Q: The site on this response regulator from Bradyrhizobium is mostly helical and mixes methionines and other greasy side chains with charged ones. How does a nanobody cover the first kind while accommodating the second?

Target: MTLSIFLVEDEAVIRMMIADMVESLGHQIAAEAGDIDPALELARSAAFDFAIIDMNLHGLMSFPIADAIAARHIPFIFASGYDSARAADRHQKVLVLQKPFTIDRLQSAIHEAVQAQRN

Starting nanobody: EVQLVESGGGLVQPGGSLRLSCAASGYTGTFNIMGWYRQAPGKGREFVAAIRSGGRTEYADSVKGRFTISRDNSKNTVYLQMNSLRAEDTAVYYCAAITYPGLPTLYWGQGTQVTVSS

A model of the two together, with the target as the first chain:
């Protein structure tokens, strides 16, 4: 199936890489953001089927963005760097994909998150 | 075995132009992303521009409108056209390339010096 994906990542090259991987898997990028405020606006109003949200944006946690997406009942995953991969309690069940990751790991994470939402 | 070799650096006056090139050898595929970073003395390495194999580009805000990145996929070569150069553009410019599938692998060139001075 083809998902329309919202991608939030503050590092430009990493965002380009993830977007390329998503498209290589046969999905589409619906929107991209690199900062908290534009990301929050898009999380509330943009049309998308899935989201990939970097847990840390410019040193700030992205949980408000995740809250907005969760309120719309849209499945999503966190991406997390070398630091702790623990989400806040209200997002403990959300899959955290550790960076760096392969295209195969991204595919599995997306599939797992979609399946979890359907159950 | 994979080598990235930059060329085109040098000394230029403010307002001048330079064109950097970076050719890859030892890799038979197409790099997914190629780009440029720079490092001034005493500072960290800074993103300048990147381009996907499909042609989409990203630029640091500090260079938008002045720098243009392009690539020739058949030659595994990336270019940086630098116009309206300023003293703050003085740095060693590094070519970077990323390939996937598998775990993403990042390759760096040796760097080429760009000096903008009167």
């Amino acid at each position: 199936m083809t998902l329309s994906i919202f991608l939030v990542e503050d590092e430009a090259v990493i965002r380009m890489m993830i977007a390329d991987m998503v498209e290589s898997l046969g999905h589409q990028i619906a929107a991209e953001a690199g900062d908290i405020d534009p990301a929050l606006e898009l999380a509330r109003s943009a049309a998308f089927d899935f989201a990939i949200i970097d847990m840390n944006l410019h040193g700030l946690m992205s949980f408000p963005i995740a809250d907005a997406i969760a309120a719309r009942h849209i499945p999503f995953i966190f991406a997390s760097g070398y630091d702790s991969a623990r989400a806040a309690d209200r997002h403990q069940k959300v899959l955290v994909l550790q960076k760096p990751f392969t295209i195969d790991r991204l595919q599995s994470a997306i599939h797992e998150a979609v399946q979890a939402q359907r159950n | 075995e994979v080598q990235l070799v930059e060329s085109g650096g040098g000394l230029v006056q403010p307002g001048g132009s330079l064109r950097l090139s970076c050719a890859a050898s030892g890799y038979t595929g197409t790099f997914n992303i190629m780009g440029w970073y720079r490092q001034a003395p005493g500072k960290g390495r800074e993103f300048v521009a990147a381009i996907r194999s499909g042609g989409r580009t990203e630029y640091a805000d500090s260079v938008k409108g002045r720098f243009t990145i392009s690539r020739d996929n058949s030659k595994n070569t990336v270019y940086l056209q630098m116009n309206s150069l300023r003293a703050e553009d003085t740095a060693v410019y590094y070519c970077a390339a990323i390939t996937y599938p598998g775990l993403p692998t990042l390759y760096w060139g040796q760097g080429t010096q760009v000096t903008v001075s009167s």

A: We can compare each round of mutations with the baseline, the best design so far. Every verdict on binding comes from a predicted interface, so structures and outcomes alike are computed, not measured. Numbering runs sequentially along each chain, not by an antibody scheme.

Q: Imagine only A50→W and R52→W, in CDR2. Both original residues rest on target M16, and R52 also forms salt bridges with target D20 and E23. How would affinity compare?

A: Predicted affinity is far lower. No reliable pose emerges, so there are no new contacts to read. Two bulky rings may crowd the helix, but neither can be blamed alone.

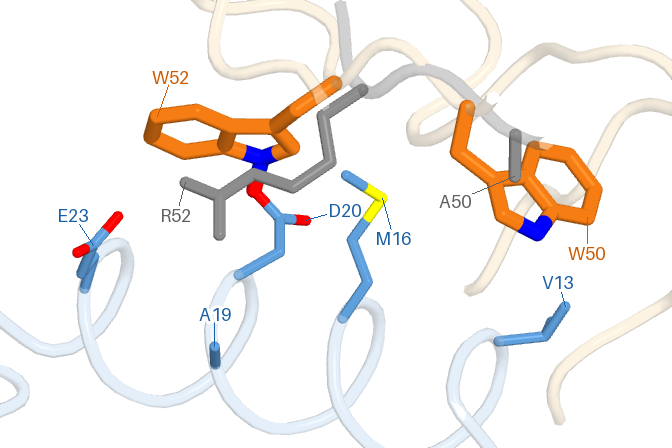
A50→W and R52→W near target M16, D20 and E23, with old side chains gray, new ones orange and target residues blue. Dashes in these pictures mark polar contacts in a single prediction; the discussion ignores those that don't recur across predictions.

Q: In CDR3, Y100 lies against target M17, D20 and M21 and hydrogen-bonds to D20. Does Y100→Q make a weaker binder?

A: Not weaker, just about equivalent in the prediction, so the baseline stays. Glutamine keeps target M17 and M21, loses D20 and reaches I103. Gains elsewhere, including a hydrogen bond from framework Y37 to target E11, may compensate.

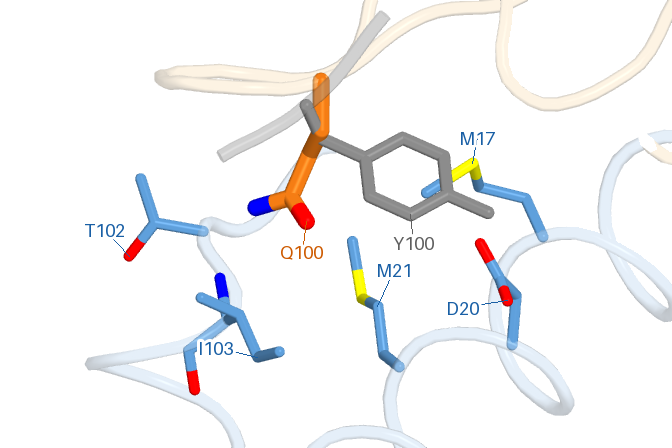
Y100→Q beside target M17, D20, M21 and I103.

Q: CDR1's I33 covers target M16 and M17, and binder A50 meets M16. Are I33→K and A50→K bad news for binding?

A: Yes, very bad news by prediction, and the nanobody has no dependable pose. Burying two positive charges against methionines probably costs them their water without supplying a partner.

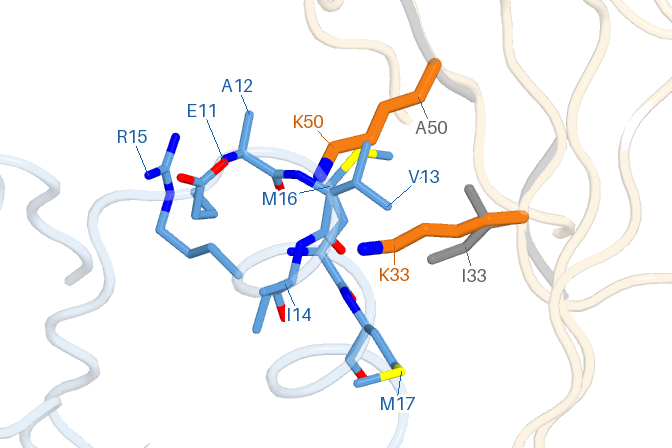
I33→K and A50→K laid onto the baseline's pose, near target V13, M16 and M17.

Q: P104 in CDR3 sits on target M17. What's P104→R likely to do to binding?

A: It is predicted to diminish it greatly. The arginine lies against target P100 instead, and binder Y100 no longer packs against target D20. Proline's compact, nonpolar ring probably suits this spot and helps shape the loop.

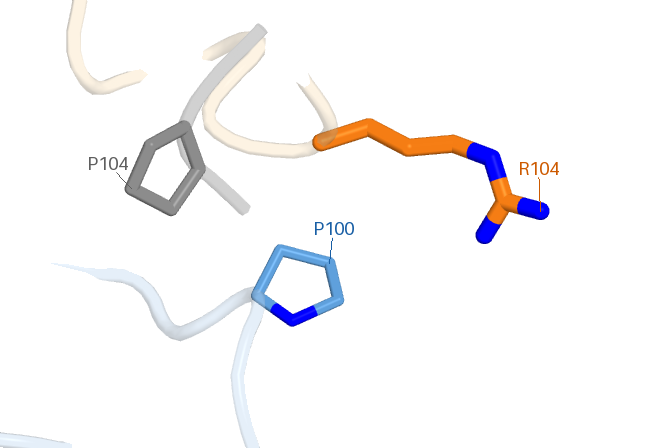
P104→R near target P100, with the old binder laid onto the new pose.

Q: Binder L103 touches target P100, F101 and T102, while G54 in CDR2 and T99 in CDR3 make no lasting contact. Following G54→N, T99→S and L103→P, how does the binder compare?

A: It is predicted to bind comparably, and none is kept. The new proline only grazes target T102. The contacts don't explain why losing the leucine's packing costs so little.

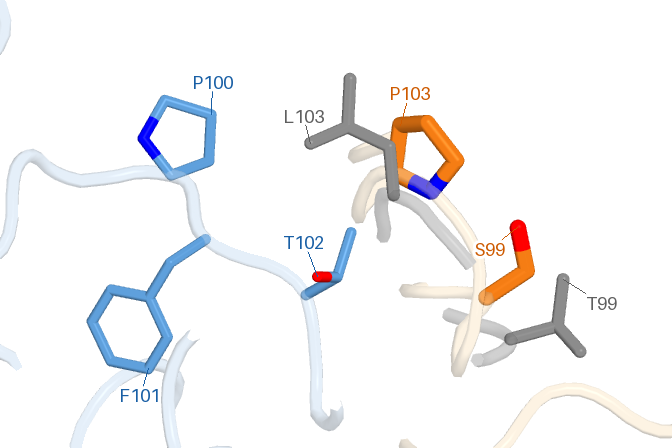
L103→P and T99→S with target P100, F101 and T102.

Q: I51 in CDR2 just brushes target M16. I'm worried I51→Y might wreck binding. Should I be?

A: No, it seems to leave predicted binding alone. Tyrosine has no steady partner, and its neighbours trade contacts: binder S53 gains a backbone hydrogen bond to target D20, while binder I33 loses target M17. Such shifts may cancel out.

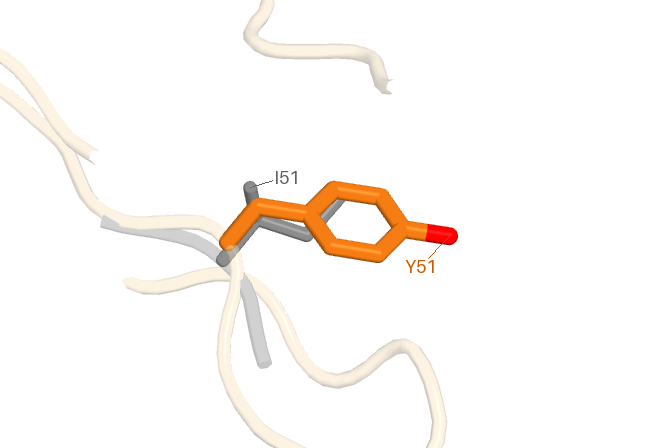
I51→Y with the old binder laid onto the new pose and no target residue close enough to draw.

Q: CDR2's E58 pairs with target R15 and touches M16, though it lies near the target's like-charged E32. Imagine E58→L together with Y100→H, replacing the tyrosine over target M17, D20 and M21. How would affinity compare?

A: Computed affinity is lower than the baseline's. Leucine only skims target A12, R15 and M16, histidine holds no contact, and binder L103 slips off target P100 and F101. Losing a salt bridge and packing together is a plausible cause.

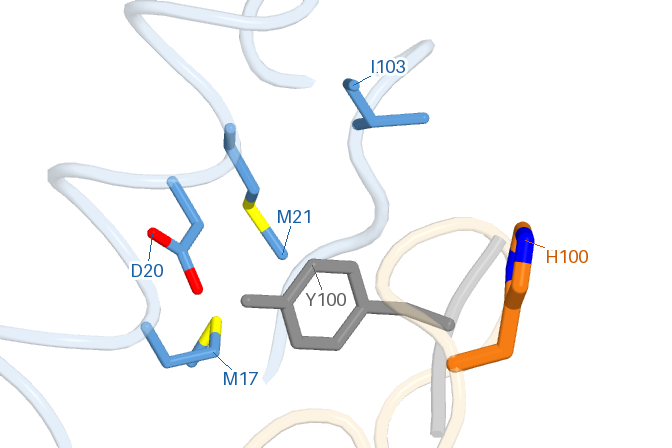
Y100→H with target M17, D20, M21 and I103.

Q: In CDR3, P101 has no regular contact and G102 hardly reaches target T102. Do P101→G and G102→S weaken the binder?

A: No, it is modelled as roughly equivalent. Neither new residue engages the target any further. Binder Y37 gains target E11, perhaps offsetting losses such as the bridge from binder R52 to target E23.

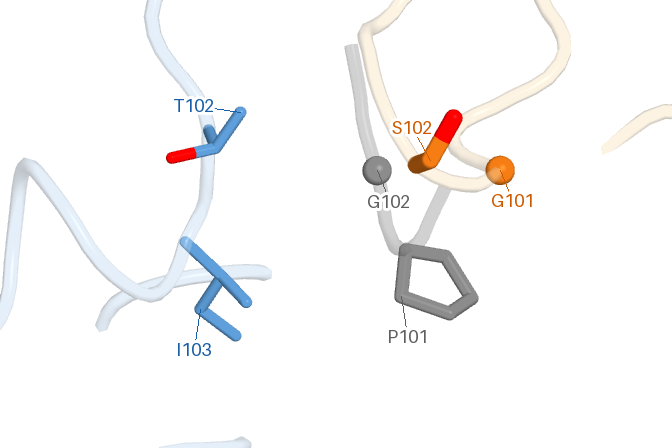
P101→G and G102→S near target T102 and I103.

Q: CDR3's I98 lightly touches target V13 and M17. Is I98→V bad news?

A: Neither good nor bad for predicted binding. Valine makes the same faint contacts, so the carbon removed probably contributes little.

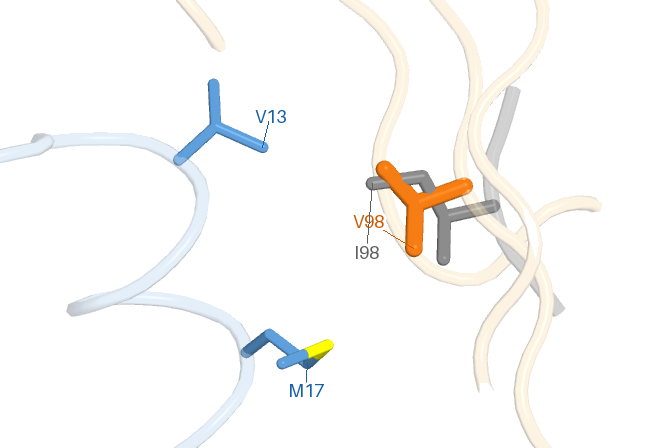
I98→V beside target V13 and M17.

Q: CDR1's N32 grazes target D20, CDR2's R56 bridges to target E23 and E32, and binder Y100 covers target M17, D20 and M21. What are N32→R, R56→I and Y100→M likely to do?

A: Likely nothing much to predicted binding, so the starting design remains the baseline. Isoleucine gives up both salt bridges, the new arginine makes one with target D20, and methionine retains target M17 and M21. One charge pairing may partly replace the others.

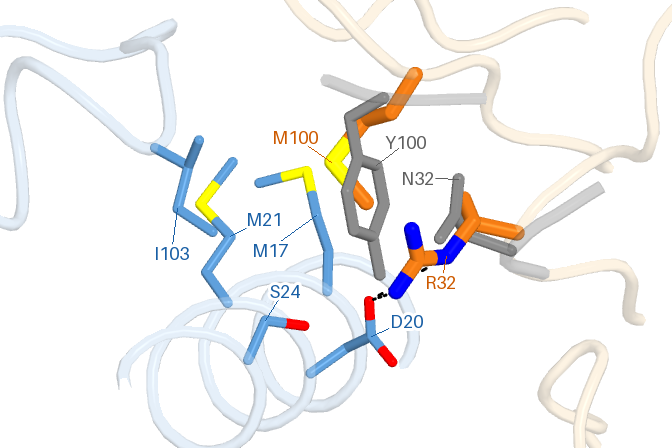
Y100→M and N32→R near target M17, D20 and M21.

Q: Neither T99 nor P101 in CDR3 keeps contact with the target. Following T99→H and P101→G, how does binding compare?

A: This design is predicted to bind better and becomes the baseline. Both positions still lack steady contacts, but binder Y37 now hydrogen-bonds to target E11, and binder P104 reaches target P100. The loop may settle differently, though the contacts don't fully explain the gain: that Y37 bond also appears in neutral rounds, including the earlier one with P101→G.

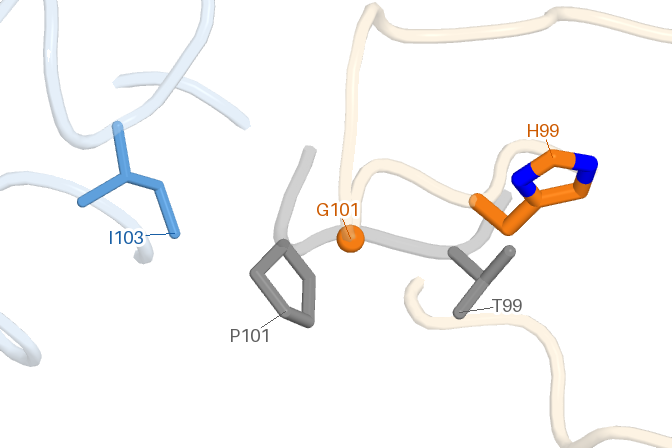
T99→H and P101→G with target I103.

Q: Binder R52 bridges to target D20 and E23, and binder Y100 spans target M17, D20 and M21. Should I worry that R52→S and Y100→G might wreck binding?

A: No, computed binding hardly moves, and the baseline stands. Serine merely brushes target M16, and glycine M17. New packing by binder N32 on target M17 and binder P104 on target M21, plus a bridge from binder E58 to target R15, may make up the difference.

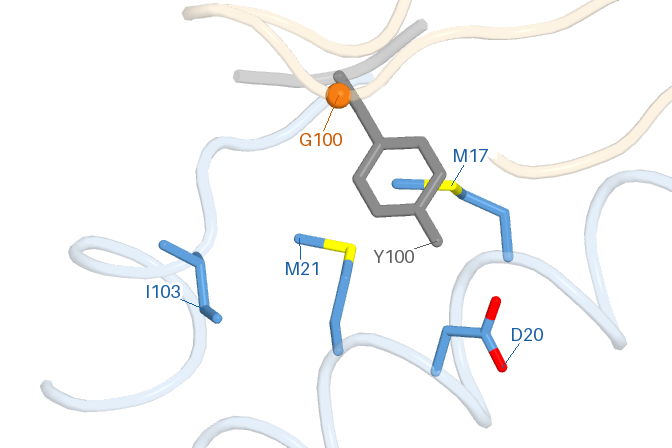
Y100→G beside target M17, D20, M21 and I103.

Q: Binder I98 now rests against target V13 and M17. Imagine a version differing only by I98→L. How would its affinity compare?

A: Expected affinity is roughly unchanged. Leucine keeps target M17, while framework F47 picks up target V13, so the nonpolar surface probably stays similarly covered. Isoleucine stays in the baseline.

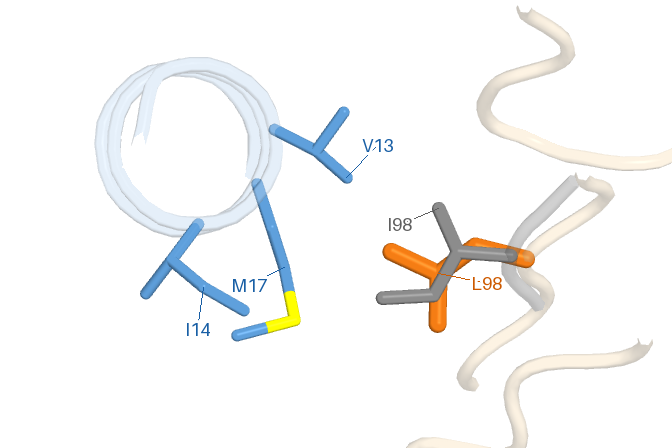
I98→L near target V13, I14 and M17.

Q: Binder I51 skims target M16, and binder P104 nestles against target M17, P100 and F101. Do I51→V and P104→L make a weaker binder?

A: Yes, a weaker one in the prediction. Valine has no lasting contact, and leucine meets target M17 and M21 but leaves the target's loop. Binder Y100 also loses its hydrogen bond to target D20. Given P104→R, losing proline is the likelier cause, although this round doesn't isolate it.

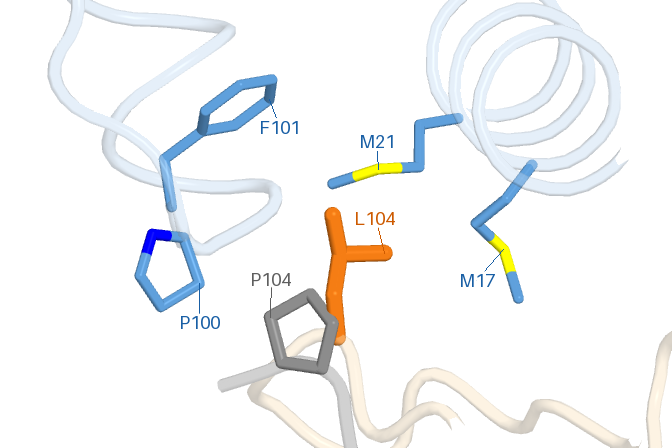
P104→L with target M17, M21, P100 and F101.

Q: T57 in CDR2 has no steady partner on the target. Is T57→A bad news for binding?

A: No, it's predicted to be good news, and it joins the baseline. Alanine makes no steady contact either, and binder P104 loses target P100, so the contacts don't explain the improvement.

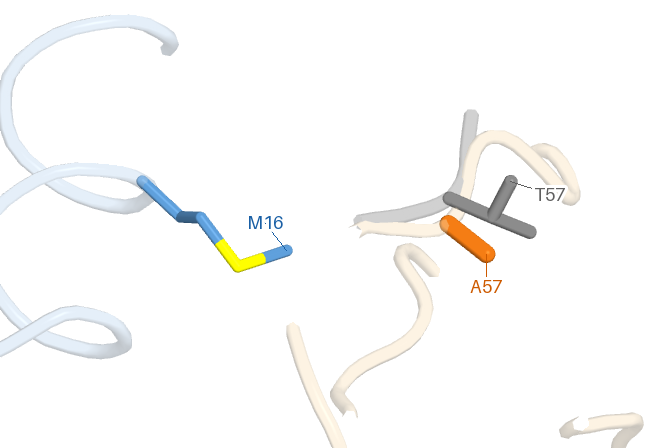
T57→A with target M16.

Q: In this baseline, binder A50 touches target M16, binder I98 touches target V13, and binder G54 has no regular contact. What are A50→L, G54→S and I98→L likely to do?

A: They are predicted to enhance binding, and all three carry forward. Binder L50 spans target A12, V13 and M16, binder L98 covers target V13 and M17, and the serine stays free. Binder R52 also bridges to target E23, and binder L106 reaches target V13. Fuller nonpolar packing is a likely reason, with leucine at 50 adding reach without tryptophan's bulk or lysine's charge. Still, no single mutation can take the credit.

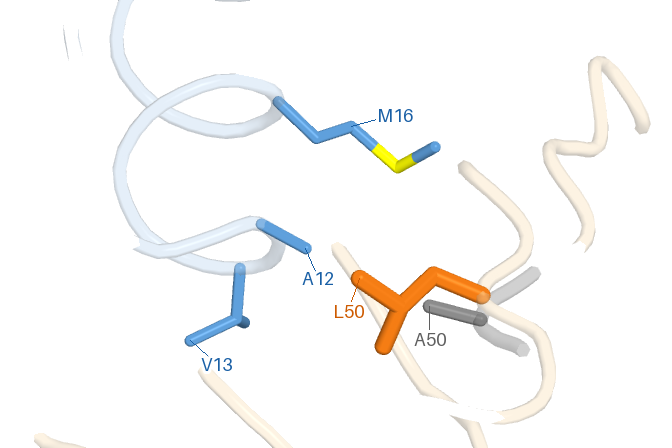
A50→L beside target A12, V13 and M16.

Q: Binder R56 pairs with target E23, binder Y100 covers target M17, D20, M21 and I103, and binder L103 lies on target P100, F101 and T102. Following R56→K, Y100→L and L103→R, how does the binder compare?

A: It is predicted to bind far worse. Neither lysine nor arginine finds a steady contact, and the new leucine keeps only target M17. Charge may suit that largely nonpolar target loop poorly, but three sets of contacts shrink at once, so the blame can't be divided.

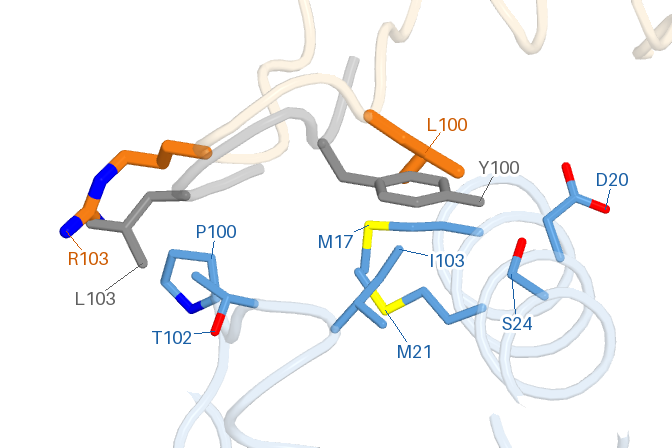
Y100→L and L103→R near target M17, M21, P100 and T102.

Q: Which design is best overall?

A: The one carrying A50→L, G54→S, T57→A, I98→L, T99→H and P101→G. It is predicted to bind far better than the start, with a confidently modelled interface.

Its sequence: EVQLVESGGGLVQPGGSLRLSCAASGYTGTFNIMGWYRQAPGKGREFVALIRSSGRAEYADSVKGRFTISRDNSKNTVYLQMNSLRAEDTAVYYCAALHYGGLPTLYWGQGTQVTVSS

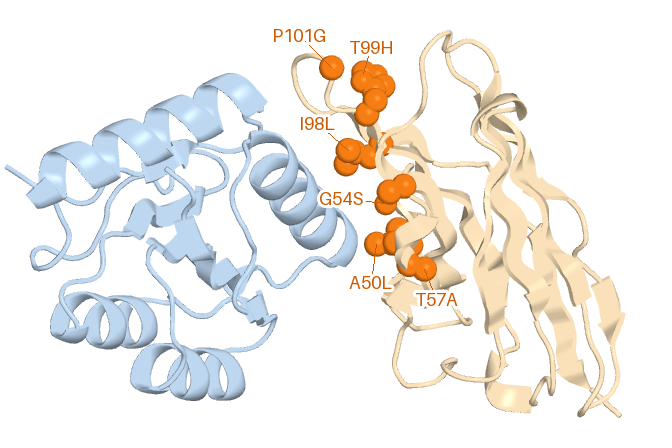
The final complex, with the target pale blue, the binder pale orange and side chains that differ from the start as orange spheres.

Q: So what does this target want from a binder?

A: The predictions favor nonpolar cover for target A12, V13, M16 and M17, supplied by binder I33, F47, L50, L98, P104 and L106. Proline is preferred at binder 104, and the adjacent L103 covers the target's loop at P100 to T102. Around that core, the favored design has polar partners: binder Y37 for target E11, binder E58 for target R15, binder R52 for target D20 and E23, and binder R56 for E23 as well.

Those arginines, Y100 and L103 can each be replaced in some combinations without a predicted loss, so a visible contact need not be essential. Conversely, the predictions favor binder A57, and H99 with G101, although none holds a contact. They argue against replacing binder P104, against paired lysines at 33 and 50 or tryptophans at 50 and 52, and against stripping several contacts when little forms in their place.